The target is a Rieske domain-containing protein from Nitrospina sp.

Target sequence: MPEHIVGKTSDIDEGTGKTFTIEGQTIAVFNKSGEIFAIEDTCKHKGGSLGEGELDGDTITCPLHGWQYNITNGECLMNPQVKIKNFPVKVENGEISVEV

Starting nanobody, numbered sequentially like the target: EVQLVESGGGLVQAGGSLRLSCAASGSTGIRLIQRWYRQAPGKQRELVASIFRTGKIDYVDSVKGRFTISRDNAENTLYLQMNSLKPEDTAVYYCWDVVLTPLNEDYWGQGTQVTVSS

Predicted starting complex, target first:
């Protein structure tokens, strides 16, 4: 899986996320206390953008109807049979790359 | 089940202020997202302001610096302080709420009219 540079850690404020489009796929990238995580951006409930949601610890809340996911593994808190993809992330010299 | 009732609308001169309230009642639970929407005549309902459970707040650009969303969790009440009102703010204002359940269902208030005269 090729790596894609999405930006710098400084581009994503701590406790927030941003949405990126990589090879036609929408990826949400989060900065949790300096540690970077990447998951599919599209909520499985009704398609809300997780990168626009509220991050609290490892939990991202979708802004449409509040479905929640663990950003470290993509697991849905509302339905344990639902999981979204999470992606490997590298940070080198403040630069974030995501393996899609 | 949550019931939402808005109040505080009315007629006000341009440049004036109003404070809207939205009282919540019924089945309790953790509120994940609370919002104000508005709908002007002939237009689609639009988002005005959001507040998340953790306190994150977002506003539409046209109201930033003039409107303040807040809440009183002890009173189960959501507020919208509207300052420096413009005729363009004329609309029916609705509160909206999402409660933590397996389905995370949303609830709407009935609306309160705000009319800003020039």

All structures and changes in binding described here are computed predictions, and none has been checked by measurement.

What happens when the binder's asparagine 104 is changed to serine? In CDR3, Asn104 hydrogen-bonds to the backbone of the target's His65 and Gly66 and rests against its Met78. The variant is predicted to bind worse, and the starting design stays. No reliable bound arrangement emerges, perhaps because serine is too short to reach the backbone that the amide reaches.

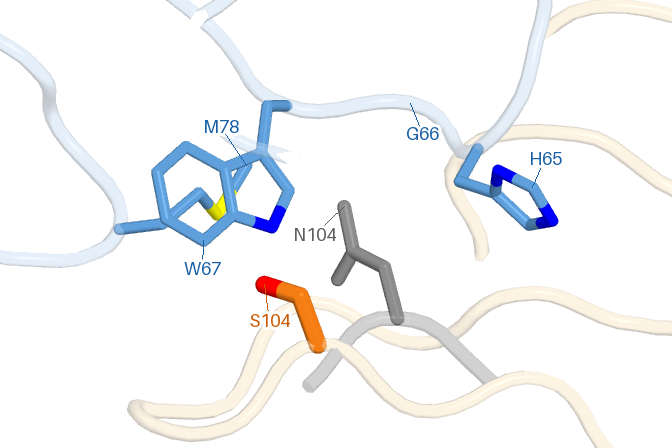
Asparagine 104 to serine near the target's His65, Gly66, Trp67 and Met78, with the old side chain gray, the new one orange and target residues blue. The close-ups each come from a single predicted structure, whose polar contacts are dashed; the text goes by what most predictions agree on, which may be fewer bonds.

How does CDR3 respond to valine 98 to arginine together with leucine 103 to arginine? The binder's Val98 lies against the target's His65, while Leu103 only grazes the target's His45 and Trp67. The pair is computed to be unfavorable and is dropped. The model cannot place this variant with confidence. Long, charged side chains may suit these ring-lined surroundings poorly, though neither replacement can be blamed individually.

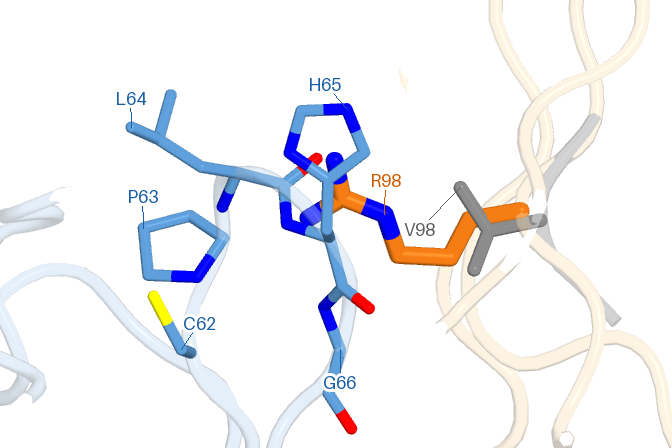
Valine 98 to arginine, overlaid on the earlier pose, beside target residues Cys62 through Gly66.

What comes of pairing glutamine 34 to methionine with threonine 54 to leucine? The binder's Gln34, in CDR1, has no lasting contact with the target. Its Thr54, in CDR2, hydrogen-bonds to the target's Glu54 and sits against that residue and Asp56. This variant is predicted to bind better and becomes the best design so far.

Met34 also makes no lasting contact, while Leu54 lies against the same acidic residues and bonds to the target's Glu54 through its backbone. The binder's Arg35 gains packing and a hydrogen bond at the target's Leu64, and its Phe52 reaches the target's Gly53, although its Lys56 loses a bond to that glycine. Leucine may cover the target's strand better, but this variant alone cannot divide the credit.

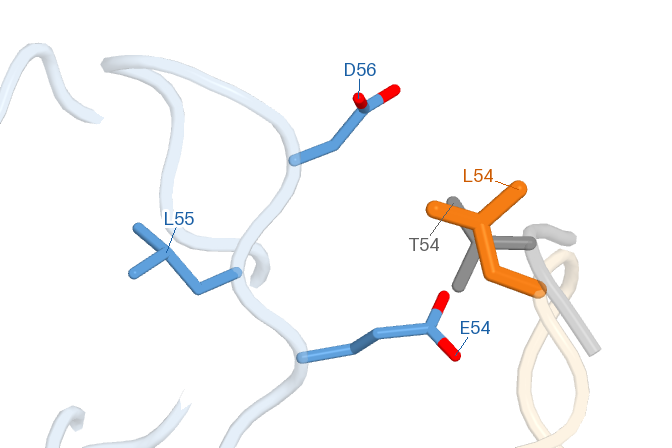
Threonine 54 to leucine beside the target's Glu54, Leu55 and Asp56.

Does it matter which positive side chain sits at binder position 35? The replacement is arginine 35 to lysine, in CDR1, where the arginine hydrogen-bonds to the backbone of the target's Pro63 and Leu64 and presses on Leu64. Lysine is computed to be strongly favorable and is carried forward. It keeps the hydrogen bonds and gives up the packing, so the contacts hardly explain so large a gain. Possibly a compact amino group fits these backbone carbonyls more easily than a broad guanidinium.

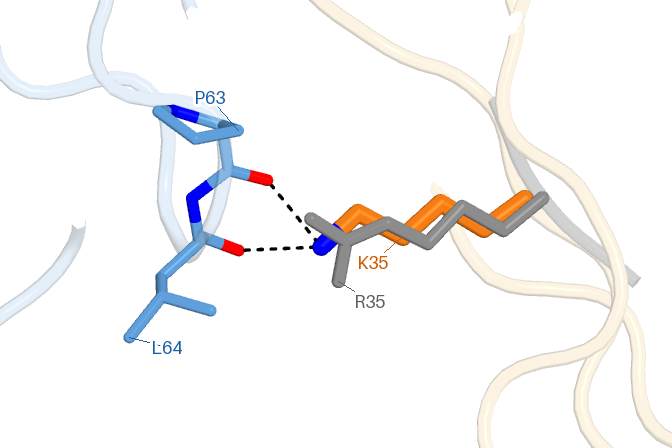
Arginine 35 to lysine beside the target's Pro63 and Leu64.

What if the binder now goes from leucine 54 to threonine, with Met34 left in place? Leu54 has a backbone hydrogen bond to the target's Glu54 and lies against Glu54 and Asp56. The variant is predicted to bind much worse, so leucine stays. Threonine keeps the backbone bond and adds a side-chain bond to that glutamate, and the binder's Asn104 picks up the target's Trp67, but the contact with Asp56 disappears. Leucine's shape and coverage seem to be worth more than an added polar bond, which suggests that it contributed to the earlier paired gain.

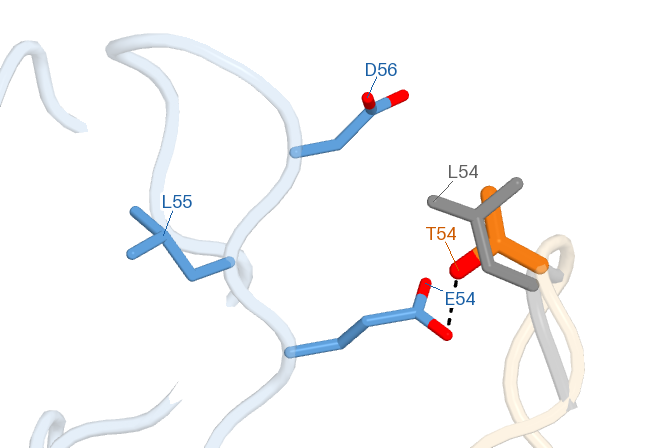
Leucine 54 to threonine beside the target's Glu54, Leu55 and Asp56.

What does phenylalanine 52 to proline do in CDR2? The binder's Phe52 spreads over the target's Gly53, Glu54, Thr61 and Pro63. The replacement is computed to be highly unfavorable, and phenylalanine is retained. No dependable pose is found. Proline removes the broad aromatic face and constrains the backbone, and either could unsettle the loop.

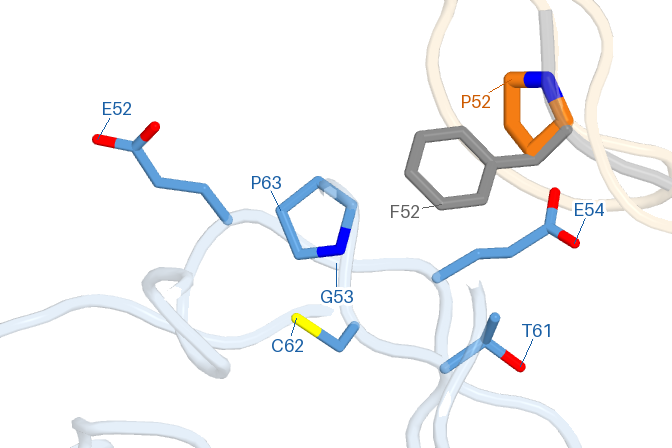
Phenylalanine 52 to proline, overlaid on the earlier pose, near the target's Gly53, Glu54, Thr61 and Pro63.

Can the target tell isomers apart, as in leucine 54 to isoleucine? The binder's leucine, again, covers the target's Glu54 and Asp56 and bonds to Glu54 through its backbone. Isoleucine is predicted to bind worse and is not kept. The contacts are the same and offer no explanation. Isoleucine and threonine both branch right next to the backbone, however, so this site may prefer leucine's more distant branch.

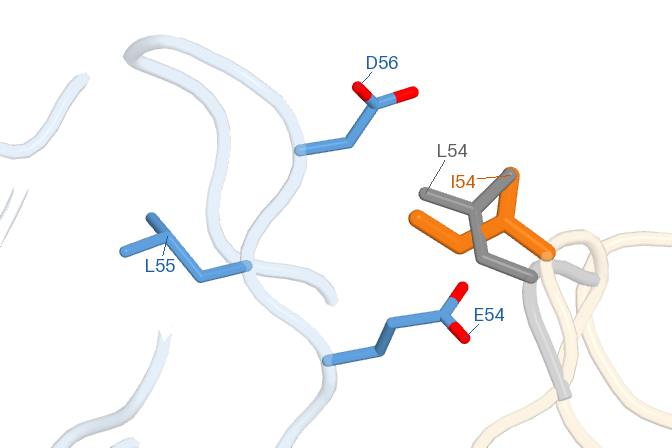
Leucine 54 to isoleucine beside the target's Glu54, Leu55 and Asp56.

What about adding a hydroxyl, with phenylalanine 52 to tyrosine? The binder's ring currently touches the target's Gly53, Glu54, Thr61 and Pro63. This change is computed to be unfavorable, leaving the best design so far as it is. Tyr52 loses the contact with Thr61, holds the rest and gains no hydrogen bond to the target. The hydroxyl probably nudges the ring out of position with nothing in return.

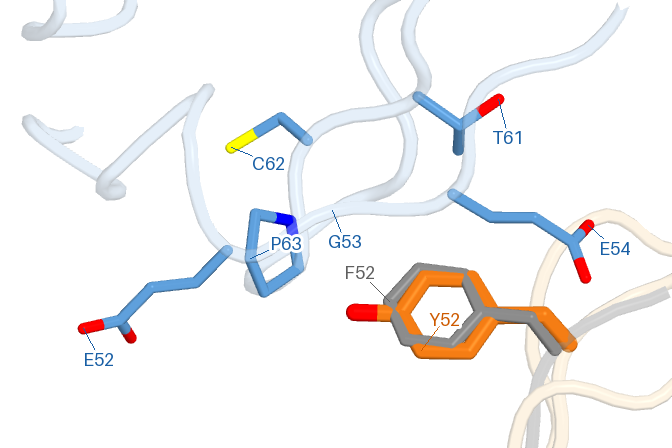
Phenylalanine 52 to tyrosine near the target's Gly53, Glu54, Thr61 and Pro63.

How does leucine 100 to proline play out in CDR3? The binder's Leu100 leans on the target's Met78. The variant is predicted to bind better and takes over as the best design so far.

Pro100 touches the target's Gly66 as well as Met78. Next to it, the binder's Thr101 gains a backbone hydrogen bond to the target's Trp67, and Pro102 settles against the target's Asn79, while the binder's Leu32 lets go of Gly66. Proline restricts backbone rotation, and here it plausibly holds the loop in a shape that brings its neighbors onto the target.

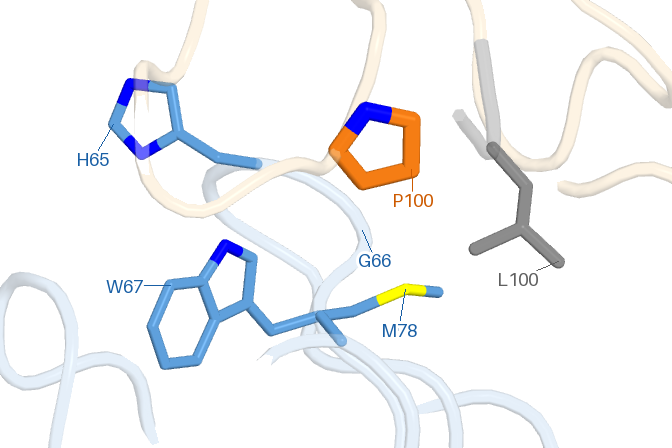
Leucine 100 to proline, with the earlier binder overlaid on the variant's pose, near the target's His65, Gly66, Trp67 and Met78.

What is the effect of one more carbon, in valine 98 to leucine? The binder's Val98 sits against the target's His65. Leucine is computed to be very unfavorable, and valine remains. Leu98 still touches His65, and the binder's Ile33 gains the target's Thr61, but the contacts just acquired by Pro100, Thr101 and Pro102 with the target's Gly66, Trp67 and Asn79 all vanish. The longer side chain likely props CDR3 away from the surface.

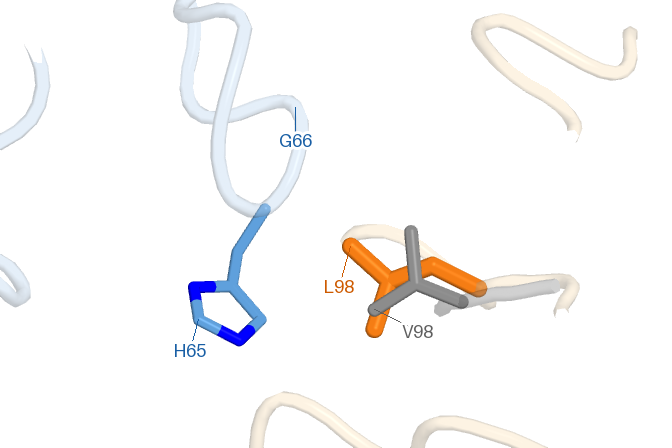
Valine 98 to leucine beside the target's His65 and Gly66.

What follows from phenylalanine 52 to arginine? In the best design so far, the binder's Phe52 contacts the target's Gly53, Glu54, Thr61, Cys62 and Pro63. The variant is predicted to bind far worse and is set aside. Its placement on the target is uncertain. Although the target's Glu54 offers an opposite charge, a flexible, charged chain is presumably a poor substitute for a flat nonpolar ring.

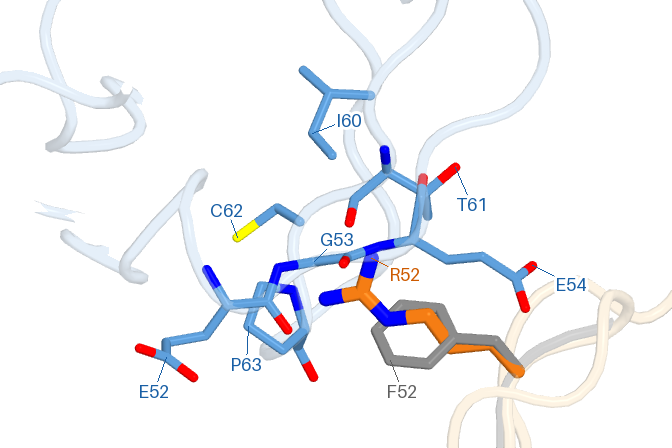
Phenylalanine 52 to arginine, overlaid on the earlier pose, near target residues Glu52 through Glu54 and Ile60 through Pro63.

And lysine 56 to arginine, further along CDR2? The binder's Lys56 hydrogen-bonds to the backbone of the target's Glu52, lies along the target's Gly53 and Glu54, and bonds to Glu54 through its own backbone. Arginine is computed to be unfavorable, so lysine stays. Arg56 preserves all of this, adds a bond to the backbone of the target's Gly53 and packs against its Glu52. These contacts do not account for the loss, a reminder that a more connected side chain need not be a better one.

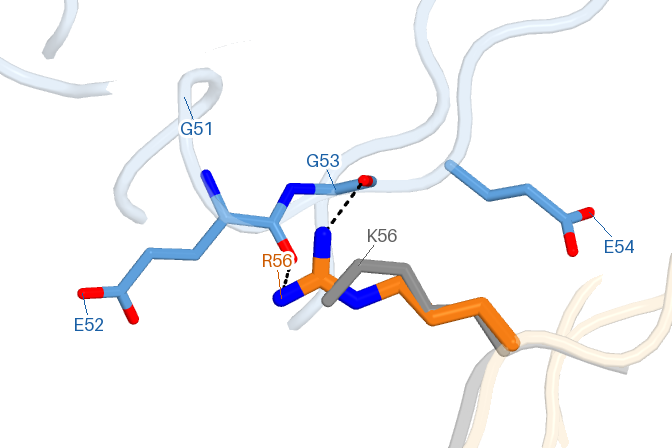
Lysine 56 to arginine beside the target's Gly51, Glu52, Gly53 and Glu54.

Where does proline 102 to glutamine lead? The binder's Pro102, in CDR3, rests on the target's Met78 and Asn79. The variant is predicted to bind about equally well, and the design keeps its proline. Gln102 touches Asn79 but no longer Met78, which suggests that this particular contact with the methionine is dispensable.

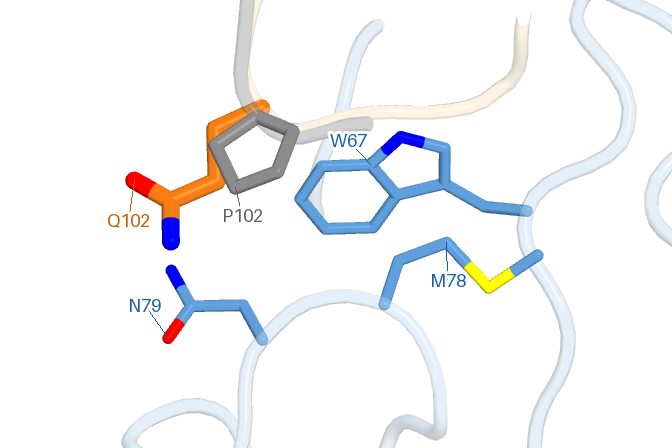
Proline 102 to glutamine near the target's Trp67, Met78 and Asn79.

What happens with no side chain at all, in phenylalanine 52 to glycine? The binder's ring spans the target's Gly53 and Glu54 and its stretch from Thr61 to Pro63. The replacement is computed to be strongly unfavorable and is discarded. Gly52 merely brushes the target's Glu54, and a new backbone bond from the binder's Arg53 to that glutamate does not compensate. The ring seems to be needed to bridge these parts of the target, consistent with tyrosine being the least costly substitute tried.

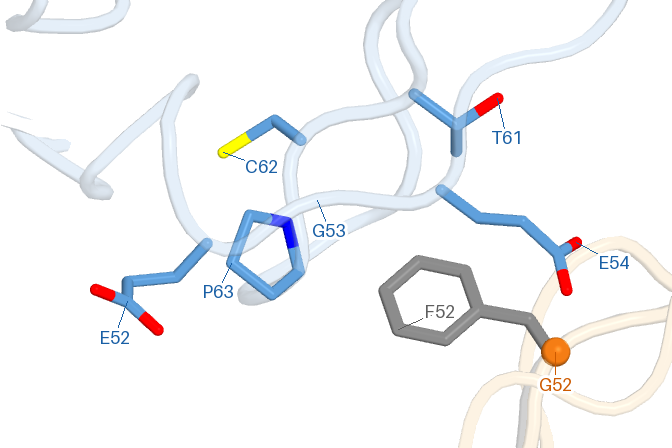
Phenylalanine 52 to glycine near the target's Gly53, Glu54, Thr61, Cys62 and Pro63.

How does CDR1 take isoleucine 33 to tyrosine? The binder's Ile33 nestles against the target's Pro63. The variant is predicted to bind much worse, and isoleucine is kept. Tyr33 still touches Pro63, bonds to its backbone and reaches the target's Leu64, while the binder's Leu32 loses the target's Thr61. The contacts explain little, but the bulky ring may displace CDR1 or crowd Lys35, which bonds to the same stretch of backbone.

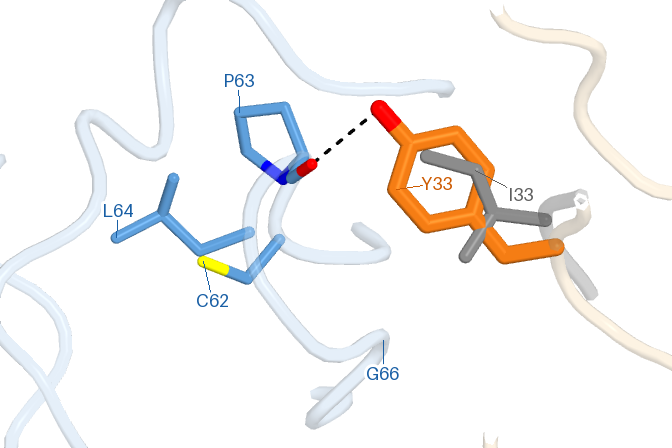
Isoleucine 33 to tyrosine near the target's Cys62, Pro63, Leu64 and Gly66.

What results from combining lysine 35 to arginine with proline 102 to arginine? The binder's Lys35 bonds to the backbone of the target's Pro63 and Leu64, and its Pro102 lies on the target's Met78 and Asn79. Together the replacements are computed to be highly unfavorable, and neither is adopted. Arg35 makes the same bonds, and Arg102 retains only Asn79. Position 35 is the likelier cause, since lysine was predicted to bind much better there earlier and glutamine lost Met78 at little cost, but Arg102 is not tested alone.

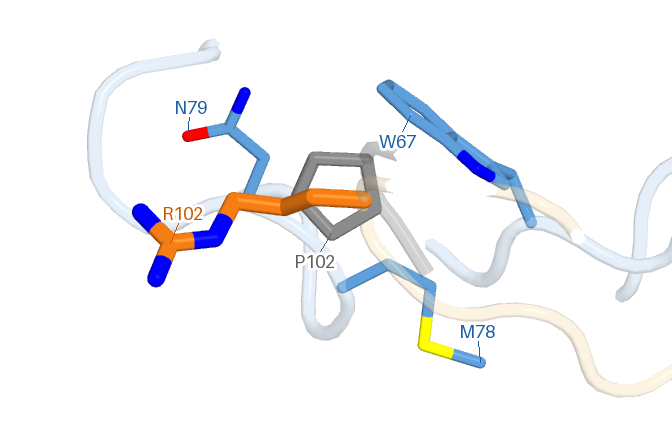
Proline 102 to arginine near the target's Trp67, Met78 and Asn79.

What does arginine 53 to lysine change? The binder's Arg53, in CDR2, forms a salt bridge with the target's Asp56. The replacement is computed to be roughly neutral, and arginine stays. Lys53 loses the bridge and only skims the target's Glu54. The ion pair apparently adds little, perhaps because water competes for both charges.

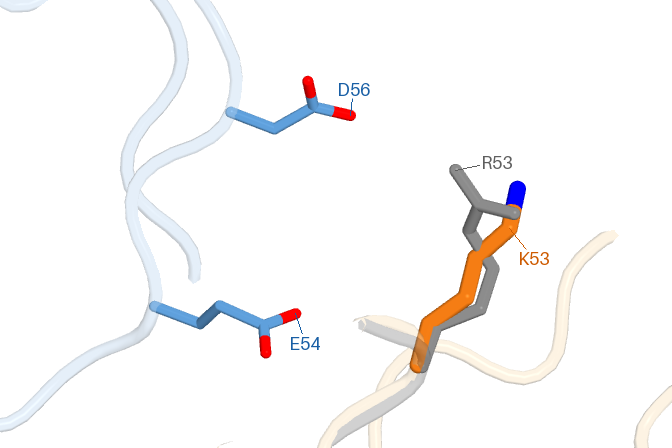
Arginine 53 to lysine near the target's Glu54 and Asp56.

The best design overall carries glutamine 34 to methionine, arginine 35 to lysine, threonine 54 to leucine and leucine 100 to proline. It is predicted to bind far better than the starting nanobody, with a confidently modelled interface.

Final sequence: EVQLVESGGGLVQAGGSLRLSCAASGSTGIRLIMKWYRQAPGKQRELVASIFRLGKIDYVDSVKGRFTISRDNAENTLYLQMNSLKPEDTAVYYCWDVVPTPLNEDYWGQGTQVTVSS

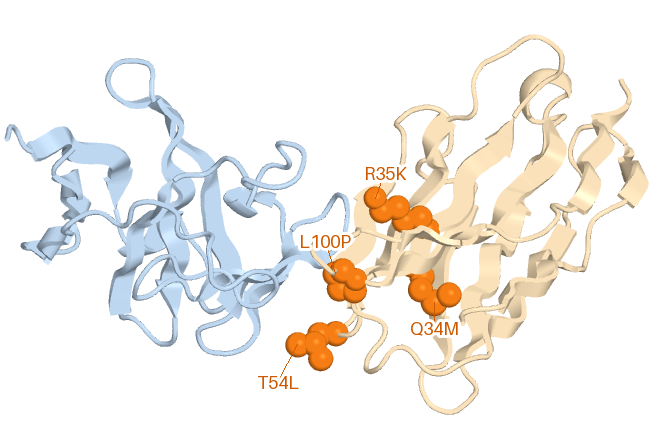
The final complex, with the target pale blue, the binder pale orange and the side chains that differ from the start as orange spheres.

So what does this target want from a binder? Along its strand around Glu54, the predictions favor close fit and backbone hydrogen bonds from CDR2, with a plain aromatic ring at binder position 52, leucine at 54 and lysine at 56. The salt bridge from position 53 appears optional. At the target's Pro63 and Leu64, they favor a compact nonpolar residue such as isoleucine at binder position 33, and lysine at 35 to meet the backbone carbonyls.

Across the target's His65, Gly66, Trp67 and Met78, the predictions favor a small valine at binder position 98 and a loop-shaping proline at 100, while 102 tolerates glutamine. Asparagine is preferred to serine at 104 in the starting design, and in the final one it lies against the target's His45 and His65.

The predictions argue against extra bulk at binder positions 33 and 98, branching next to the backbone at 54, losing the ring at 52, and arginine in place of lysine at 35 or 56. On this surface, they generally favor a side chain of the fitting shape over one that simply adds a hydrogen bond.